Binding a bacterial four-helix bundle: a walk through successive substitutions

The target is a four-helix bundle protein from bacteria, and the chain used here may be one domain of a larger protein. The binder is a minibinder of 75 residues, built largely from helices. Every structure and every effect described below was computed by a structure prediction model, not measured, and may not reflect real binding.

Target sequence: MGNYLSFEETPVWKKAHALILDIYKFTSKFPKEEQFALTSQLRRAAVSIEANIAESFGRFHFPDRLNFFYHARGSLEETKSHLLLSKDLGYLNQEDFGRLRSSAEQIGMDLNRVIATTRSKKDEQ

Starting binder sequence: DEDEDEEDEEIEIEALIEYIKDVIKNFPDHPQLLKAALIFLKYFMKKYPNSSLYPEMKKLKKKLKKLLKEAKEKQ

Modelled complex:
Amino acid sequence: MGNYLSFEETPVWKKAHALILDIYKFTSKFPKEEQFALTSQLRRAAVSIEANIAESFGRFHFPDRLNFFYHARGSLEETKSHLLLSKDLGYLNQEDFGRLRSSAEQIGMDLNRVIATTRSKKDEQ
Amino acid sequence: DEDEDEEDEEIEIEALIEYIKDVIKNFPDHPQLLKAALIFLKYFMKKYPNSSLYPEMKKLKKKLKKLLKEAKEKQ
Repeated sequence: MGNYLSFEETPVWKKAHALILDIYKFTSKFPKEEQFALTSQLRRAAVSIEANIAESFGRFHFPDRLNFFYHARGSLEETKSHLLLSKDLGYLNQEDFGRLRSSAEQIGMDLNRVIATTRSKKDEQ
Repeated sequence: DEDEDEEDEEIEIEALIEYIKDVIKNFPDHPQLLKAALIFLKYFMKKYPNSSLYPEMKKLKKKLKKLLKEAKEKQ
């Protein structure tokens, strides 16, 4: 079976998109001096998650698709790092950080499943 | 508490606007992401037709449509 689902219909992309919008809402409350520092870096890392997932759906070859899923996972870890820093600097309270971190962990589990499936298909050739 | 609901709506719309501006700035040639952004923006415009931010959403919709057309032509 070929994968004919568009990227926006996949659970992993939907979860990433929801996390991104939450990040934009929370970072709108960060101090203004972070606008071109932590706020911008966190937002960029988060958007890169969904962009790399979408890019993988435009790739025919399994190694190319894997590469973009690996990049999405890397961006997810960068996002988690920025979220932790935001909490430690006092910009996110523990409850909000916990919810955002849980959302990121769910995305990570979905990415790992998709990576495993894609690796399995690559090895079948 | 009722006033908080209107403030939450404004925050949500502002978050969407900033996200769309970033997509336009950083991913202008990414038709898949531009399409998703346009769909979500249209949903917000239908949900919040009386928002003071509606004119900004309308401007962004026009810009996304133009960029999406251009991005598809380059593919």

The target's site is a surface made by its helices. One stretch carries F7, E8, W13, H17, I20, L21, Y24 and K25, and another carries R43, R44, V47, E50, A51, A54 and E55. The surface is therefore mixed, with greasy and aromatic patches bordered by acidic residues (E8, E50, E55) and basic ones (K25, R43, R44).

In the starting model, the binder's helix 1 lay along this surface with I11, E12, A15, E18, Y19 and D22. F27, in the loop that follows, sat against target V47 and A51. Helix 2 added Q32, L33, K35, A36 and F40. The starting design was the first "current lead", and each variant below was built from the lead of its moment and compared with it.

1. The first variant carried F40→I. F40 sits on the binder's helix 2, where its ring rested against target L21. The substitution is predicted to be harmless, with binding about the same, and the lead was kept. In the model, I40 made only slight contact with target H17, while binder N26, itself unchanged, gained an H-bond to target R44. Isoleucine is still greasy, which may be why so little changed.

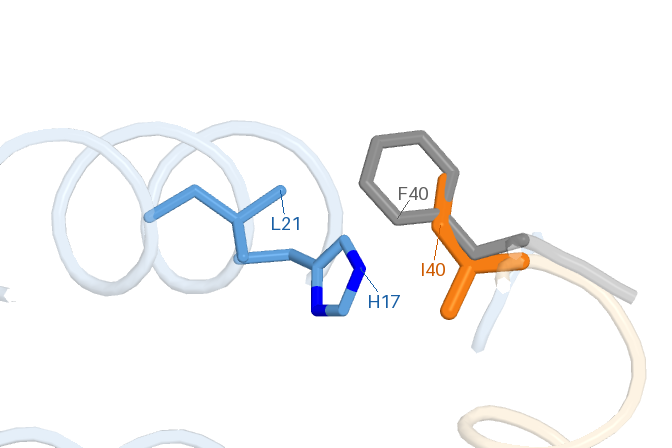
F40→I, shown with target residues H17 and L21; the old side chain is gray, the new one orange and the target's residues blue. Dashes in these pictures mark polar contacts in a single prediction; the discussion ignores those that don't recur across predictions.

2. The next variant combined D22→E/F40→I. In the lead, D22 on helix 1 held an H-bond to target Y24 and lay against its ring, and F40 touched L21. This pair is predicted to bind far more weakly, so the lead did not change. The model could not place the variant reliably, leaving no contacts to interpret. Since F40→I alone was harmless, suspicion falls on D22→E, though the combination could matter. Glutamate keeps the negative charge but is longer, and may not fit the space that aspartate fills.

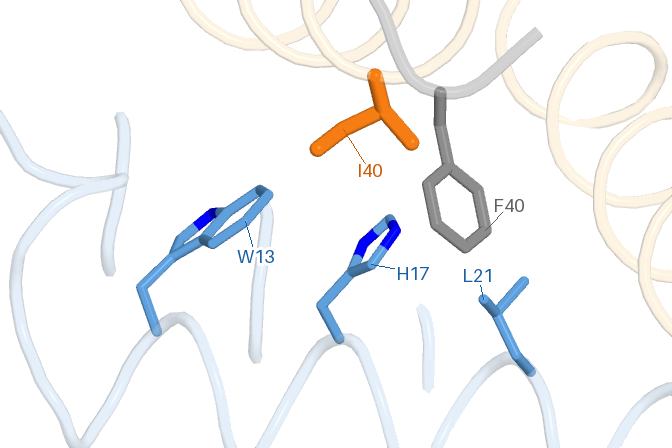
F40→I from the D22→E/F40→I variant, with target residues W13, H17 and L21.

3. Here the substitution was L33→D. L33, at the start of helix 2, rested against target E50. The model expects a large loss of binding, and the lead stayed in place. No dependable pose was found for D33. A likely reason is charge: aspartate puts a negative group where leucine had been, close to the negative E50.

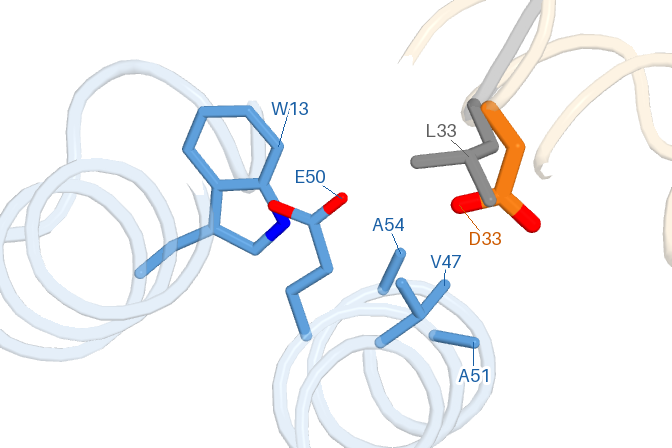
L33→D laid onto the earlier design's pose, with target residues W13, V47, E50, A51 and A54.

4. E18→S changed a helix 1 residue whose side chain lay against target Y24. By the model, this variant is about as likely to bind as the lead, which was retained. S18 still touched Y24. The contact apparently needed neither the length nor the charge of glutamate.

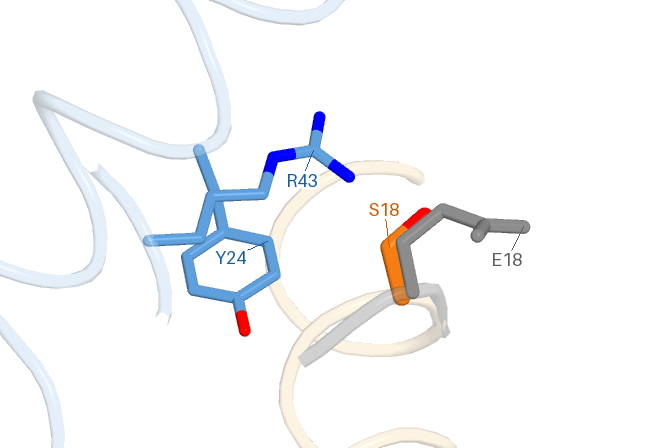
E18→S, with target residues Y24 and R43.

5. Q32→I replaced a polar residue on helix 2 that sat against target F7. The substitution is predicted to be harmful, and the lead was unchanged. Yet I32 kept the contact with F7 and added one with target A54. The contacts do not explain the loss.

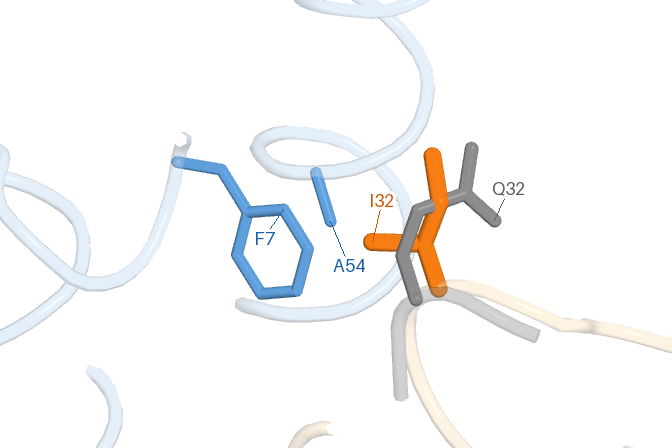
Q32→I, with target residues F7 and A54.

6. A15→I enlarged a small helix 1 residue that touched target Y24 and K25. This variant is predicted to bind more weakly than the lead, which carried on. I15 kept K25 but lost Y24. Around it, binder I11 also lost its contact with K25, and binder E12 lost its salt bridge to the same lysine. That lost pairing of opposite charges may account for the weaker prediction.

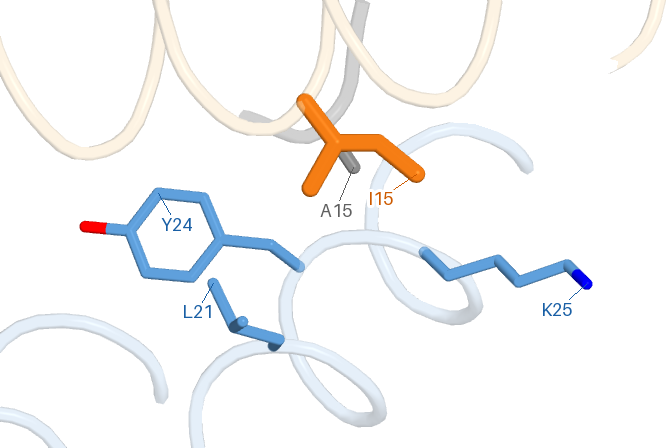
A15→I in the starting design, with target residues L21, Y24 and K25.

7. Two substitutions came together in E18→R/A36→I. E18 lay against target Y24, while A36, on helix 2, nestled against target F7 and W13. The pair is predicted to diminish binding, and the lead remained. The model gave no trustworthy placement, so there are no new contacts to compare. Arginine reverses the charge at position 18 and isoleucine adds bulk at 36. Either could be to blame, and this variant cannot separate them.

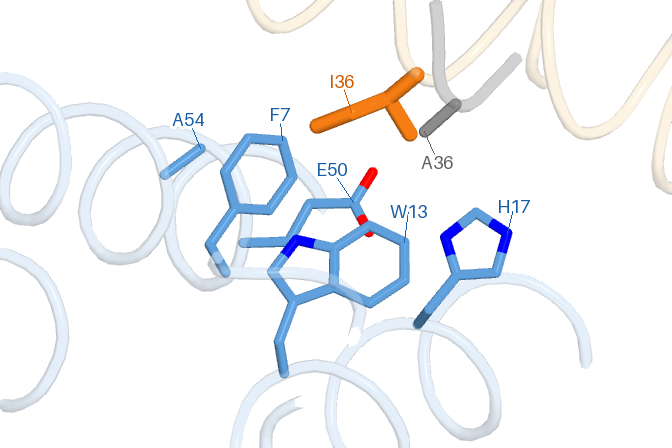
A36→I from the E18→R/A36→I variant, with target residues F7, W13, H17, E50 and A54.

8. D22→H/F27→L altered the end of helix 1 and the loop after it. D22 made its H-bond to target Y24, and F27 filled a spot against target V47 and A51. Binding is predicted to be far weaker, and the lead held. Again the model settled on no reliable pose. Histidine is larger than aspartate and lacks its negative charge, while leucine lacks the ring of phenylalanine. The two effects cannot be told apart here.

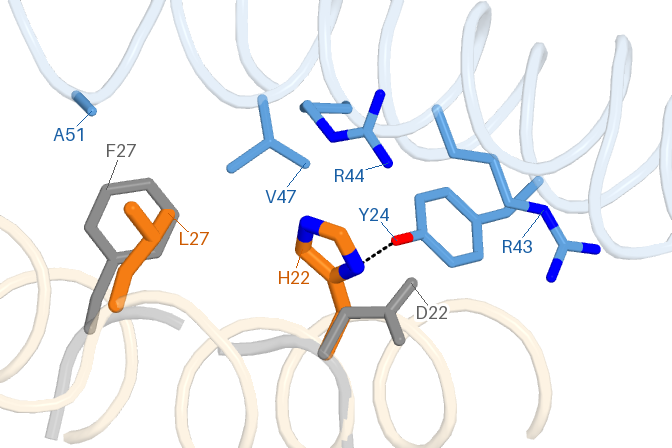
D22→H/F27→L, with target residues Y24, R43, R44, V47 and A51.

9. Y19→M tested a central residue of helix 1. Y19 touched target H17, I20, L21, Y24 and V47, and also E50, to which it made an H-bond. The model predicts this substitution to be very harmful, and the lead was not replaced. M19 could not be placed with confidence. Methionine is greasy and flexible, but it has neither an aromatic ring nor a hydroxyl group, so it probably cannot do both of tyrosine's jobs.

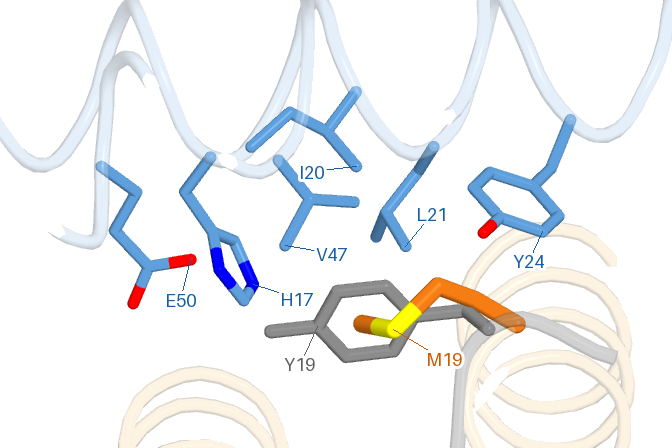
Y19→M, with target residues H17, I20, L21, Y24, V47 and E50.

10. The variant E12→K/A36→V changed one residue on each helix. E12 formed a salt bridge with target K25, and A36 sat against target F7 and W13. Together the substitutions are predicted to weaken binding, and the lead was kept. V36 held on to both F7 and W13, but K12 made no lasting contact, and binder A15 lost its touch on K25. A lysine facing a lysine sets like charges near each other, which may be the cause, although A36→V was not tested alone.

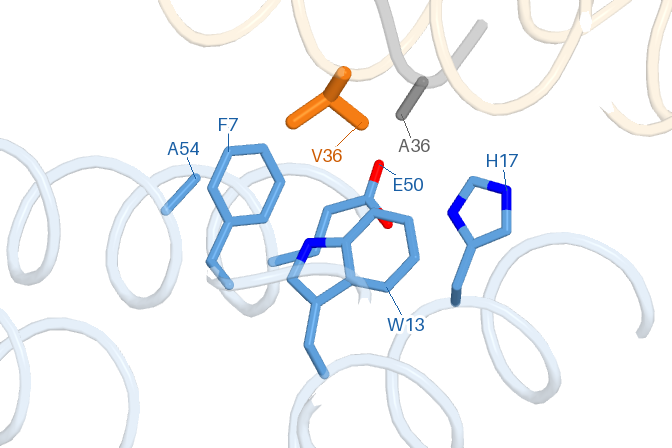
A36→V from the E12→K/A36→V variant, with target residues F7, W13, H17, E50 and A54.

11. N26→D/H30→R altered the end of helix 1 and the loop. N26 had no lasting contact with the target, and H30 only brushed A51, A54 and E55. This variant is predicted to boost binding, and it became the current lead. D26 now lay against target R44 and formed a salt bridge with it, whereas R30 only grazed E55. The salt bridge from E12 to target K25 was no longer present. The new pairing of opposite charges at D26 is the more visible gain, but the two substitutions were not separated.

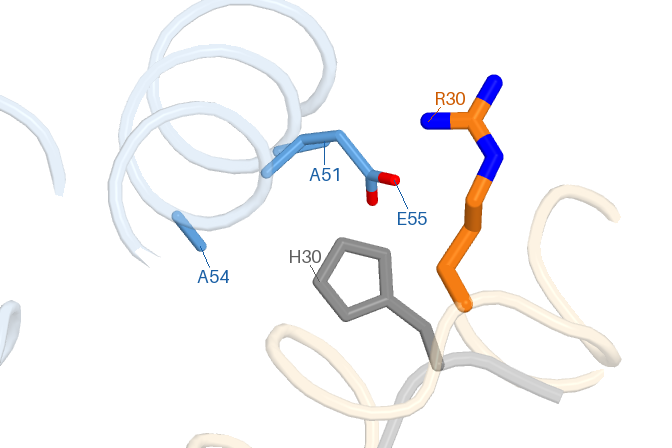
H30→R from the N26→D/H30→R variant, with target residues A51, A54 and E55.

12. A15→I was then tried again, now on the lead carrying D26 and R30. A15 still touched target Y24 and K25. This time the substitution is predicted to be helpful, and the variant became the current lead. I15 kept K25 and lost Y24, as before. Elsewhere, binder E18 gained a salt bridge with target R43, F27 reached S48, and R30 made an H-bond to N52. In exchange, I11 lost K25, Y19 lost L21, and F40 lost a contact with W13. One plausible reason for the reversal is that the E12–K25 salt bridge, lost with this substitution the first time, was already absent from this lead.

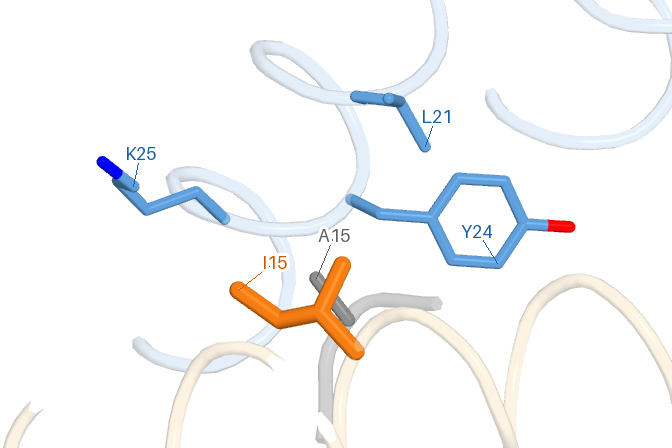
A15→I in the lead carrying D26 and R30, with target residues L21, Y24 and K25.

13. R30→S probed the loop. In this lead, R30's side chain made H-bonds to the backbone of target A51 and to N52, and a salt bridge with E55. The variant is less likely to bind, by the model, so R30 stayed. S30 managed only an H-bond to E55. Nearby, D26 lost some of its contact with target R44, and the binder's own K25 came close to that arginine, like charge facing like. Serine is short and uncharged, so it probably cannot replace arginine's reach or its salt bridge.

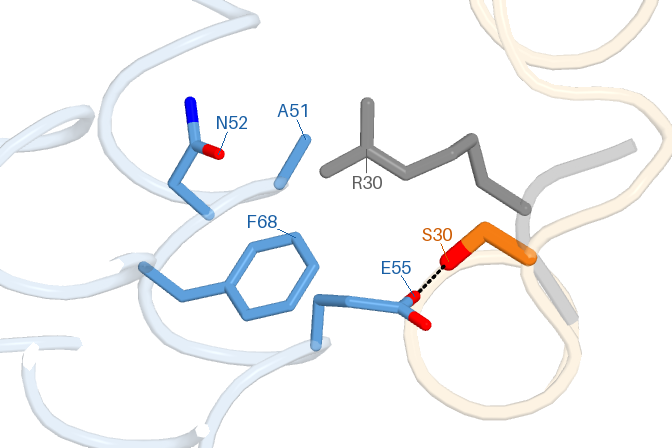
R30→S, with target residues A51, N52, E55 and F68.

14. D22→Y put an aromatic residue where D22 made its H-bond to target Y24 and lay against the ring. The variant is predicted to bind far more weakly, and the lead was untouched. No confident placement emerged. Tyrosine is much larger than aspartate and carries no charge, so crowding, loss of charge or both may be involved.

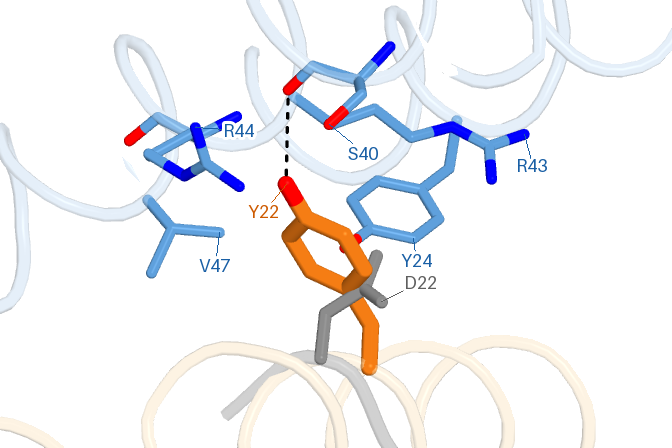
D22→Y, with target residues Y24, S40, R43, R44 and V47.

15. I39→K changed a helix 2 residue that made only marginal contact with target E8. The substitution is predicted to strengthen binding, and this variant became the current lead. K39 formed a salt bridge with E8, and neighboring A36 also came to rest against that glutamate. A positive side chain facing an acidic residue is a sensible explanation for the gain.

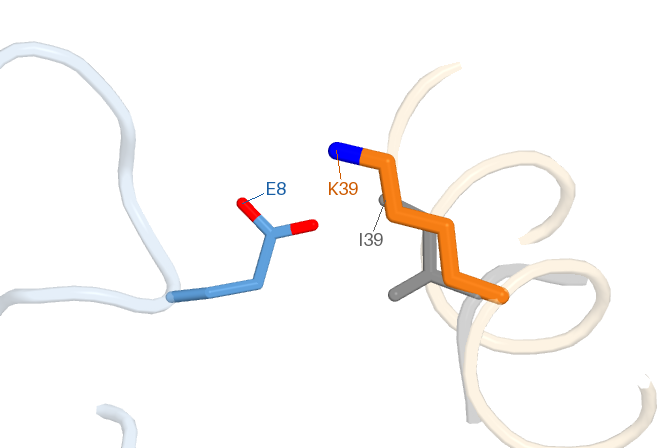
I39→K, with target residue E8.

16. E6→K reversed a charge near the start of helix 1, where E6 had no lasting contact with the target. Binding is predicted to be essentially unchanged, and the lead remained as it was. K6 touched nothing steadily either, which fits a position outside the interface.

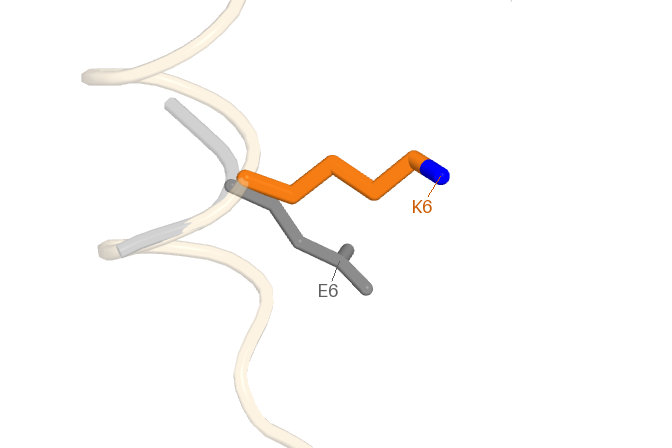
E6→K, with no target residue close enough to be drawn.

17. Y19→V/L33→F changed two interface residues at once. Y19 touched target H17, I20, Y24 and V47 and held its H-bond to E50, while L33 lay against E50 and A51. The pair is predicted to be severely harmful, and the lead survived. V19 kept only Y24. F33 gained V47 and A54 and made an H-bond through its own backbone to E55. On helix 2, Q32 lost F7, and A36 lost E8 and W13, although F40 regained W13. Valine is small and has no hydroxyl, so the loss at position 19 is a likely cause, but L33→F was never isolated.

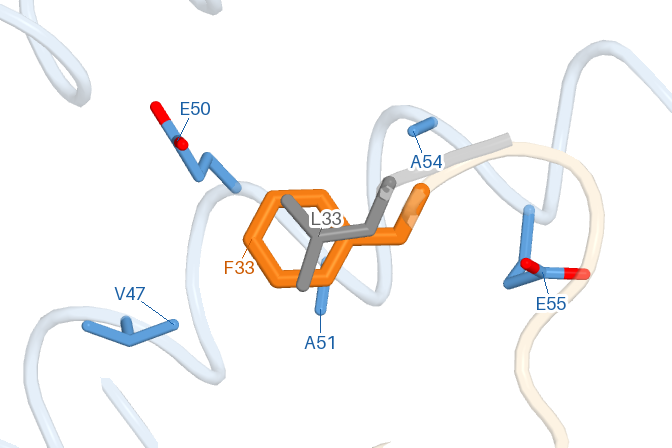
L33→F from the Y19→V/L33→F variant, with target residues V47, E50, A51, A54 and E55.

18. E6→K/F44→Y paired the earlier change at position 6 with one on helix 2. Neither E6 nor F44 had a lasting contact with the target. The variant is predicted to bind about as well as the lead, which was kept. K6 and Y44 remained out of contact. The salt bridge from K39 to target E8 was missing from this model, yet the prediction hardly moved, and the contacts do not say why.

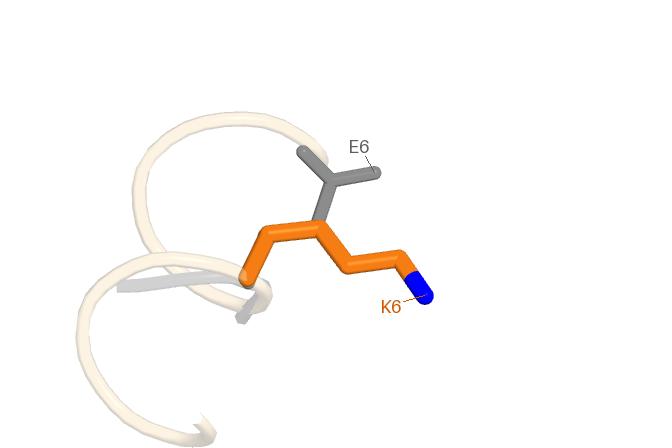
E6→K from the E6→K/F44→Y variant, with no target residue close enough to be drawn.

The best design overall was therefore the one reached with I39→K. It differs from the start by A15→I, N26→D, H30→R and I39→K, and is predicted to bind far more tightly than the starting design.

Final binder sequence: DEDEDEEDEEIEIEILIEYIKDVIKDFPDRPQLLKAALKFLKYFMKKYPNSSLYPEMKKLKKKLKKLLKEAKEKQ

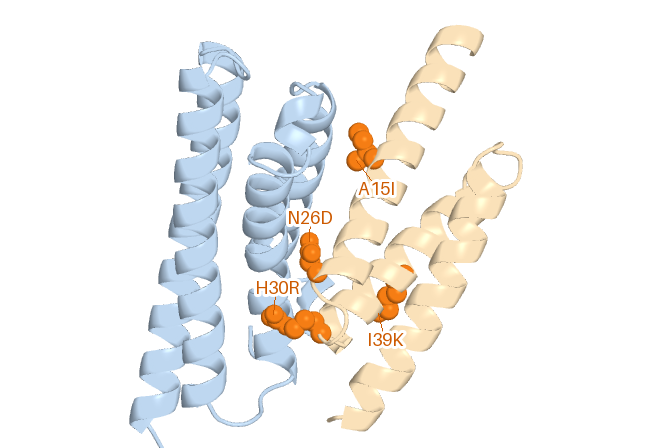
The whole final complex, with the target in pale blue, the binder in pale orange and the side chains that differ from the start as orange spheres.

What this target wants from a binder, as far as the predictions go, is a polar aromatic anchor, a snug greasy contact and charges matched to its own. Position 19 favors tyrosine, whose ring meets H17, I20, Y24 and V47 while the residue makes an H-bond to E50. Methionine was far worse there, as was valine in a pair. Position 22 favors aspartate beside Y24. Tyrosine failed badly alone, as did glutamate and histidine in pairs, and all three are larger. Position 33 favors leucine against E50 and A51, and an acid there is best avoided. Phenylalanine remains unresolved.

Around that core, opposite charges are favored. Aspartate at 26 faces R44, though it arrived together with R30. Arginine at 30 was preferred to serine near A51, N52 and E55. Lysine at 39 suits E8, but the last variant leaves doubt about how much that salt bridge matters. Adding positive charge near K25, R43 or R44 looks risky, although lysine at 12 and arginine at 18 were tested only in pairs.

Size and context count as well. Position 36 seems to prefer small alanine against F7 and W13, since both bulkier versions did worse, but each came with a second change. Glutamine at 32 was favored over isoleucine for reasons the contacts do not show. Isoleucine at 15 helped only after D26 and R30 were in place, so a substitution that fails in one design may merit another try in a later one. Serine at 18 and isoleucine at 40 were tolerated in the starting design, but neither was tested alone in the later leads. Position 6, away from the interface, looks free to vary.